Biochemist: The target is a DUF4468 domain-containing protein from Ekhidna.

Its sequence: MKKAVLMICMIAYFGVVNAQEEITFSDEELTKYATVMVWAEKQKEVMTETYNGWINNDQTLEAARFVKIKSAGGDSLKLQKFEVTDEELVAFEQIQTSYDSMTSSFKEVYIGKIKGDIGAGLYNSLKKELKSNDEIKTRYQAIYEGLKNESATEEEEESEE

The starting minibinder: SREEKIGATIFLIGKLLLALKVNQIHAEASESGKDDADERRERASLERQLAEAIAYLDELLAQ

Computed backbone of the complex, before any changes:
Amino acid sequence: MKKAVLMICMIAYFGVVNAQEEITFSDEELTKYATVMVWAEKQKEVMTETYNGWINNDQTLEAARFVKIKSAGGDSLKLQKFEVTDEELVAFEQIQTSYDSMTSSFKEVYIGKIKGDIGAGLYNSLKKELKSNDEIKTRYQAIYEGLKNESATEEEEESEE
Amino acid sequence: SREEKIGATIFLIGKLLLALKVNQIHAEASESGKDDADERRERASLERQLAEAIAYLDELLAQ
């Protein structure tokens, strides 16, 4: 009885695993997902450059001072210990307000693309399979890199004119 | 040079702060409503790198 129950559980386990390995996606579905992810990675790069530009070009705060104030995490005792002035805090908060606005705008567009360009069902299915299915991961990565290289080539052509 | 290291470290800190925010946004986009283990692992790594970068900047500024 115990051995028969174990055998049945082992058969059911292998059956479930095999069925999961047969989940497939078309190249069109992978391309929808990859297109959004290439866009998101580019936006992350642009936002990083923009944020660092604000930090390094502020007329009130030197960049190292900004980092010191940021490290306080809003703790009033740390801000007092660091002797942060009202002028410094205003400049810091202006940068952080711009940062919050930029990242909120990115979030709205990103979620809209997930829902509108990919579809929530496909997005969640692919996100799960990309973690555990090497065949789908390999196909996806090839599409992703192809789209990424295509975007980089177009930027070079526009700049060289 | 020390000045070049300071500048590079500040740039890295800004990059890590953005990466943490994007990680949070990506987690919020999940239909499951849960941080998955990969996103939690990435966030912990980014937080560790951020703390190390801030400490390194403090060390550079003290020289």

Structural biologist: All structures and effects on binding here are a model's predictions, with nothing measured in an assay.

Biochemist: The first candidate has Glu31→Asp, in the binder's loop. How does it fare?

Structural biologist: It is predicted to bind more tightly and becomes the parent, the design that further edits build on. Glu31 rests against the target's Asn124 and hydrogen-bonds to it, while the shorter aspartate only grazes it, so the contacts don't explain the gain.

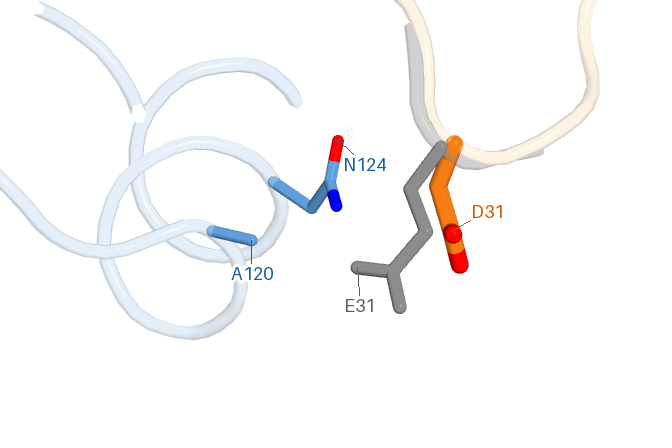
Glu31→Asp is shown with the old side chain in gray, the new one in orange and target residues Ala120 and Asn124 in blue. Each close-up shows one of several predicted models, with close polar atoms joined by dashes; some don't hold up in repeat predictions, and the text doesn't count them.

Biochemist: What about Gly14→Leu with Ile25→Glu, both in the first helix?

Structural biologist: The pair is expected to reduce affinity, so the parent stays. Leu14 fills space by the target's Tyr51, Asn52 and Ile55, but binder Leu17 and Leu18 lose Tyr51, and binder Phe11 loses its backbone hydrogen bond to Asn52. Glu25 hydrogen-bonds to target Thr103 while giving up Phe106 and Tyr110. A charge probably suits that aromatic patch poorly, though either edit could be responsible.

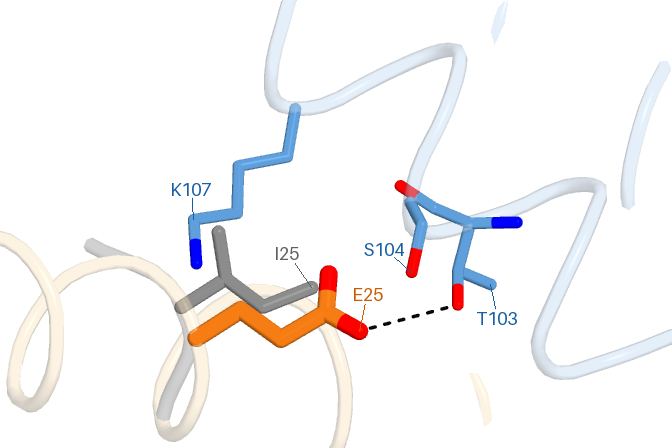
Ile25→Glu appears near target Thr103, Ser104 and Lys107, with the old binder laid onto the new pose.

Biochemist: And Leu18→Ile, in the same helix?

Structural biologist: This candidate scores above the parent and replaces it. Both side chains nestle against the target's Met47, Tyr51 and Tyr99. Since the partners are unchanged, I infer that branching nearer the backbone fits this hydrophobic surface better.

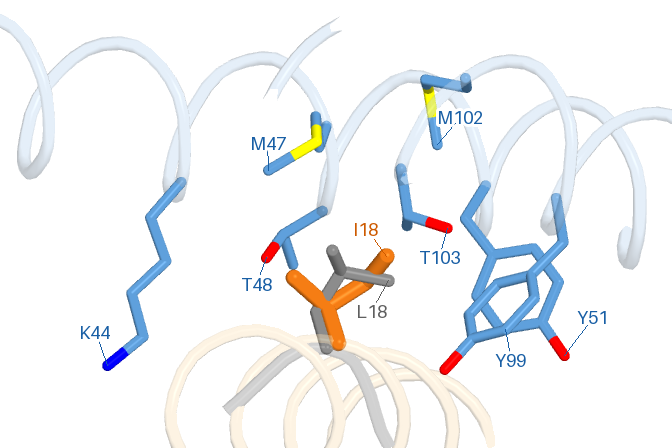
Leu18→Ile is drawn among target residues including Met47, Tyr51 and Tyr99.

Biochemist: What does Phe11→Arg do, earlier in that helix?

Structural biologist: It is predicted to be tolerated, without a gain, and isn't kept. Either residue lies against target Asn52 and makes a backbone hydrogen bond with it, which may be why such different side chains are interchangeable.

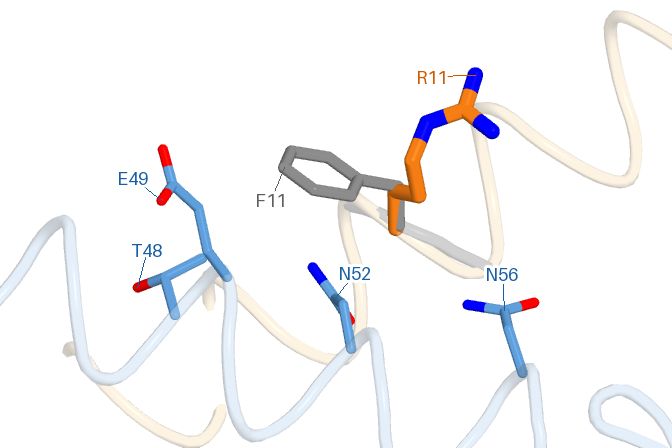
Phe11→Arg is shown beside target Thr48, Glu49, Asn52 and Asn56.

Biochemist: Suppose the loop reverts, with Asp31→Glu?

Structural biologist: Predicted binding hardly changes, and Asp31 stays. Both acids now merely brush target Asn124, so aspartate's earlier advantage seems to depend on context.

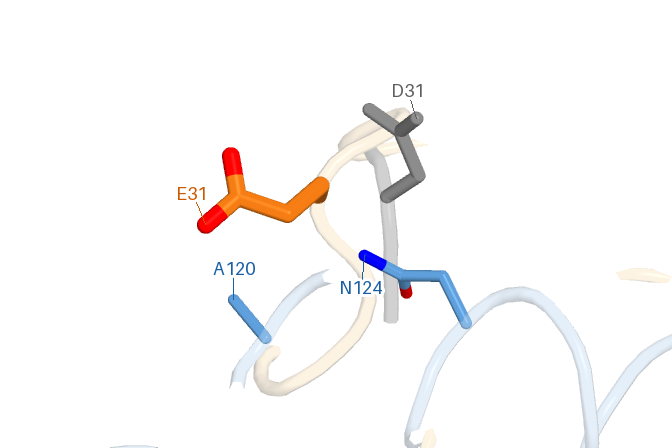
Asp31→Glu is shown with target Ala120 and Asn124.

Biochemist: How about Leu61→Tyr, near the end of the second helix?

Structural biologist: It scores level with the parent, which stands. Tyrosine covers target Ala64 as leucine does, while binder Ile10 loses its contact with that alanine. The larger ring finds no new partner.

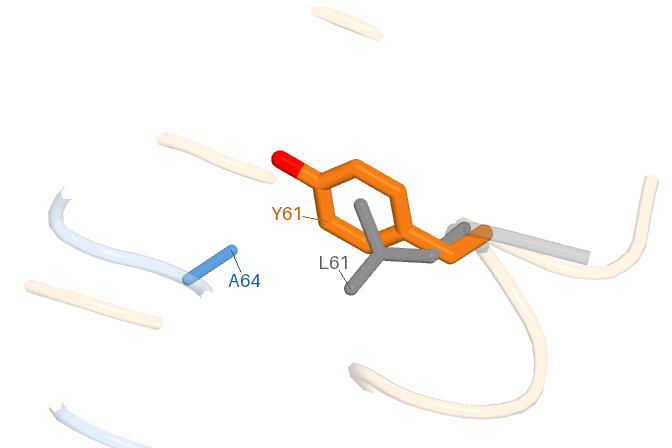
Leu61→Tyr is drawn next to target Ala64.

Biochemist: And Phe11→Arg combined with Asp31→Glu?

Structural biologist: By the model, this candidate is about as likely to bind as the parent, and neither edit is retained. Arg11 preserves the contacts with target Asn52. Glu31 has no lasting partner, suggesting that the light touch on target Asn124 contributes little.

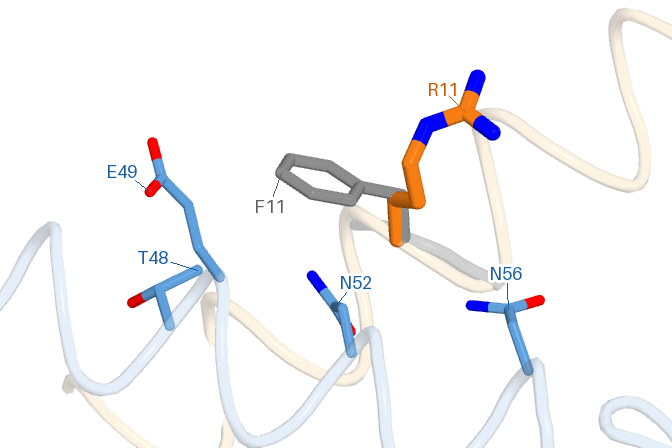
Phe11→Arg appears with target Thr48, Glu49, Asn52 and Asn56.

Biochemist: What happens with Ile54→Leu, in the second helix?

Structural biologist: Affinity is expected to stay much the same, so Ile54 remains. Both isomers lean on target Ser71, a contact apparently indifferent to where the side chain branches.

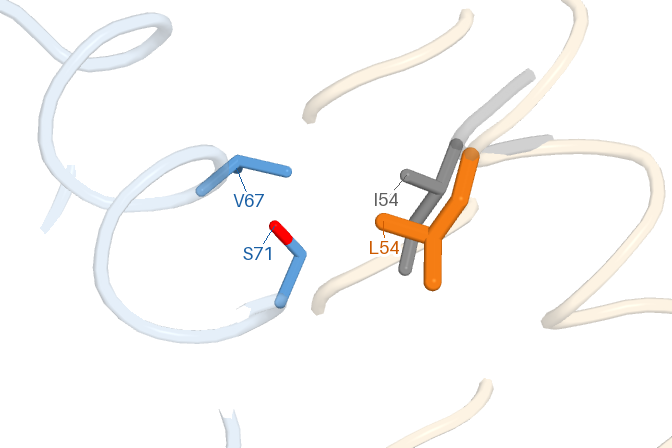
Ile54→Leu is shown near target Val67 and Ser71.

Biochemist: How do Gly14→Met and Ala29→Met fare together in the first helix?

Structural biologist: They are predicted to be tolerated, but the parent is unchanged. Met14 settles against the target's Tyr51, Asn52 and Ile55, and Met29 against its Ile111, Ile114 and Tyr123, surfaces the small residues only skim. Binder Ile18 and Val22 also gain contacts. However, binder Phe11 loses its hydrogen bond to target Asn52, and binder Lys15 and Lys21 part from target Thr48 and Tyr99, respectively. The gains and losses may cancel.

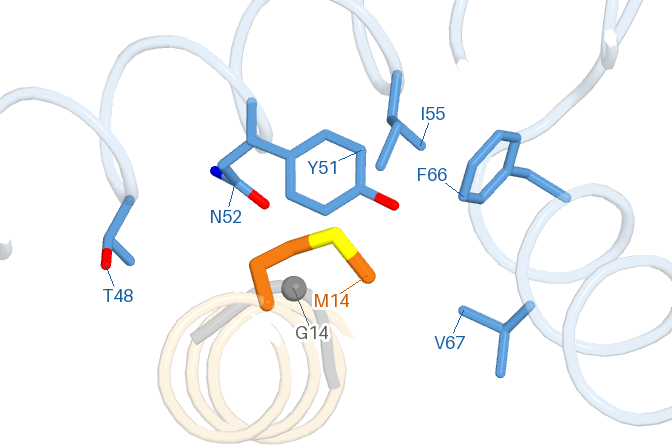
Gly14→Met is drawn among target residues including Tyr51, Asn52 and Ile55.

Biochemist: What about Asp31→Thr in the loop?

Structural biologist: It scores about the same as the parent and is set aside. Threonine forms a hydrogen bond to target Asn124, which aspartate scarcely reaches. Such a bond may gain little because it replaces bonds to water.

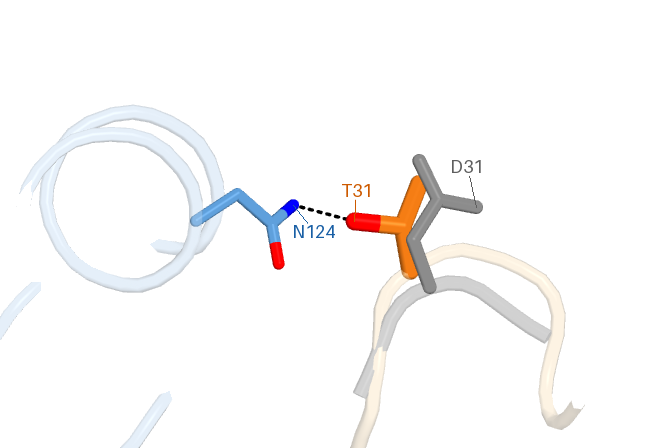
Asp31→Thr is shown beside target Asn124.

Biochemist: And Ile13→Leu with Ala29→Pro, in the first helix?

Structural biologist: That candidate is predicted to bind more weakly and is dropped. Leu13 keeps isoleucine's contact with target Val67. Pro29, like alanine, skims the target's Tyr110, Ile114 and Tyr123, though no longer Ile111. Proline lacks the backbone amide hydrogen that a helix uses and may distort this one's end, but the two edits aren't separated.

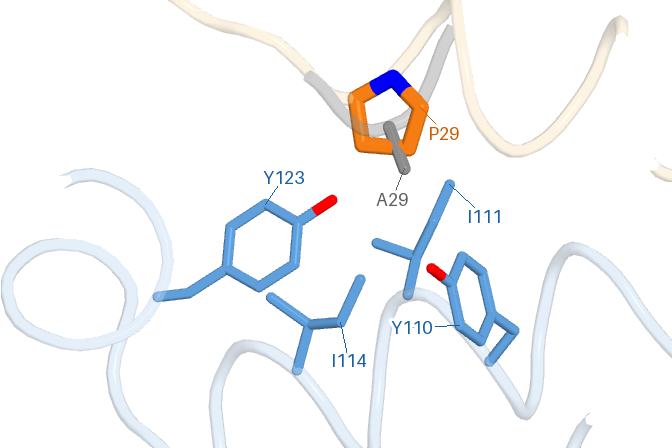
Ala29→Pro appears with target Tyr110, Ile111, Ile114 and Tyr123.

Biochemist: What does Ser30→Trp do in the loop?

Structural biologist: The model finds it neutral for binding, so serine stays. A hydrogen bond to target Lys127 gives way to ring contact with target Tyr123, plausibly an even exchange.

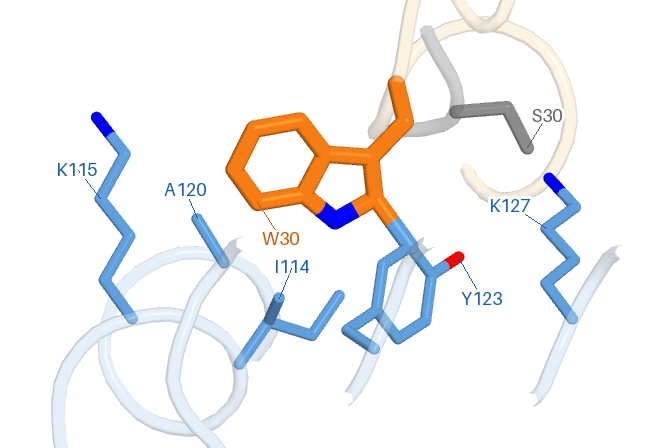
Ser30→Trp is drawn near target residues including Tyr123 and Lys127.

Biochemist: How about Phe11→Arg with Leu61→Glu, one in each helix?

Structural biologist: Predicted affinity is about equal to the parent's, and the pair isn't adopted. Arg11 again holds on to target Asn52, while Glu61 has only a glancing contact with target Ala64. Leucine's closer fit there looks dispensable.

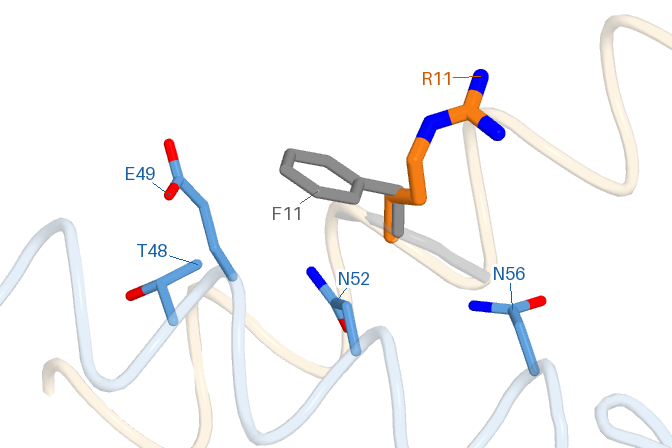
Phe11→Arg is pictured alongside target Thr48, Glu49, Asn52 and Asn56.

Biochemist: And removing a loop side chain, with Ser30→Gly?

Structural biologist: This is predicted to be tolerated, leaving the parent in place. Glycine loses the hydrogen bond to target Lys127 and just brushes Tyr123 and Asn124. With so little replacing it, that bond appears unimportant.

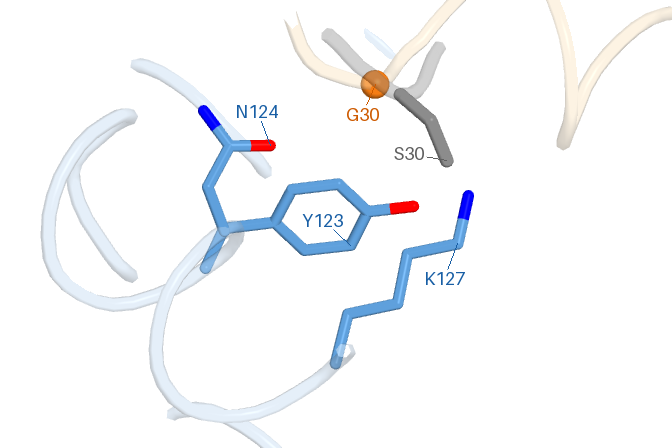
Ser30→Gly is shown with target Tyr123, Asn124 and Lys127.

Biochemist: What about Phe11→Arg with the loop edit Asp35→Pro?

Structural biologist: Together they are expected to enhance affinity, and this candidate becomes the parent. Arg11 keeps the same contacts with target Asn52, and neither Asp35 nor Pro35 has a stable target partner. Elsewhere, binder Glu28 now lies snugly against target Lys107. Since Phe11→Arg alone is neutral, the gain points to proline or to the combination. Proline may stiffen the loop in a favorable shape.

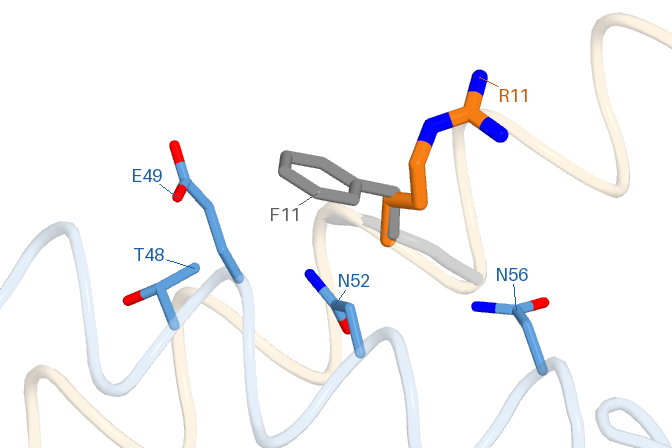
Phe11→Arg is drawn beside target Thr48, Glu49, Asn52 and Asn56.

Biochemist: How does His26→Ala fare, in the first helix?

Structural biologist: It scores on a par with the new parent, so His26 stays. Alanine mostly relinquishes histidine's contact with target Tyr110. Perhaps in compensation, binder Val22 reaches target Phe106 and binder Asp36 forms a salt bridge with target Lys127.

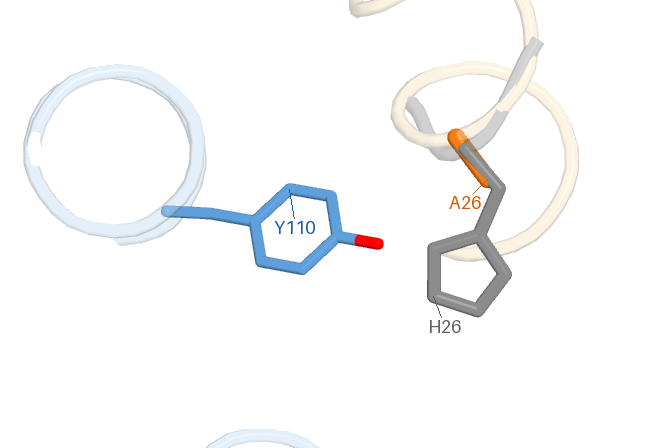
His26→Ala is shown next to target Tyr110.

Biochemist: And its neighbor, with Ile25→Trp?

Structural biologist: That is predicted to be severely damaging, and Ile25 is retained. Isoleucine fits among the target's Thr103, Phe106, Lys107 and Tyr110, whereas tryptophan loses both aromatic partners. Binder Glu28 also loses its close fit with Lys107, and binder Ala29 with Tyr110. The bulky indole probably cannot fit and pushes this stretch of helix away.

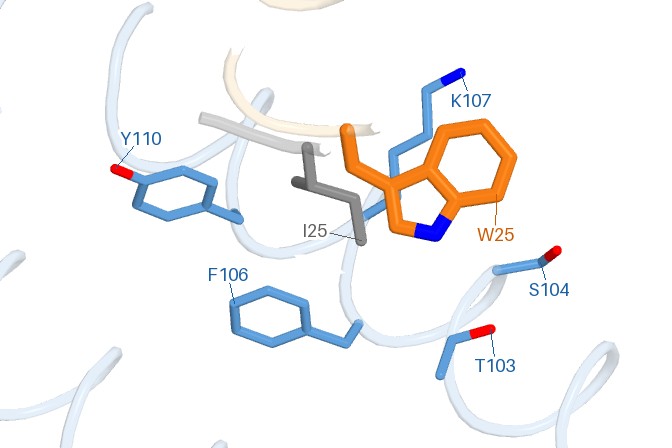
Ile25→Trp appears among target Thr103, Ser104, Phe106, Lys107 and Tyr110.

Biochemist: Which candidate is best overall?

Structural biologist: The one carrying Phe11→Arg, Leu18→Ile, Glu31→Asp and Asp35→Pro. By the model, it is far more likely to bind than the start, and its interface is predicted with confidence.

Its sequence: SREEKIGATIRLIGKLLIALKVNQIHAEASDSGKPDADERRERASLERQLAEAIAYLDELLAQ

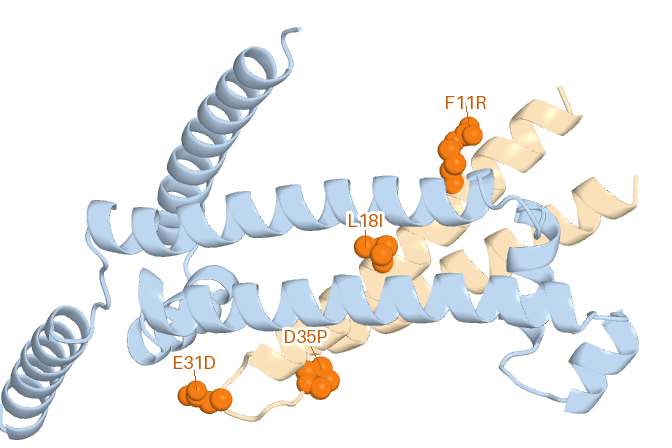
The whole final complex shows the target in pale blue and the binder in pale orange, with side chains that differ from the start as orange spheres.

Biochemist: So what does this target want from a binder?

Structural biologist: The predictions favor a first helix lined with medium-sized hydrophobic side chains. The clearest cases are Ile18, against the target's Met47, Tyr51 and Tyr99, and Ile25, against its Phe106 and Tyr110. Binder Ile10, Ile13 and Leu17 extend that face. Around it, the binder's acidic residues 28, 36, 38, 39 and 58 pair with target lysines, though no edit tests those positions.

In the binder's loop, the predictions favor Pro35, seen only alongside Arg11, and less consistently Asp31. Binder positions 11, 26, 30, 54 and 61 accept the alternatives tried, and extra contacts alone don't ensure tighter predicted binding. The predictions argue most strongly against tryptophan at position 25. Glutamate there, leucine at 14 and proline at 29 also warrant caution, though each appears only alongside another edit.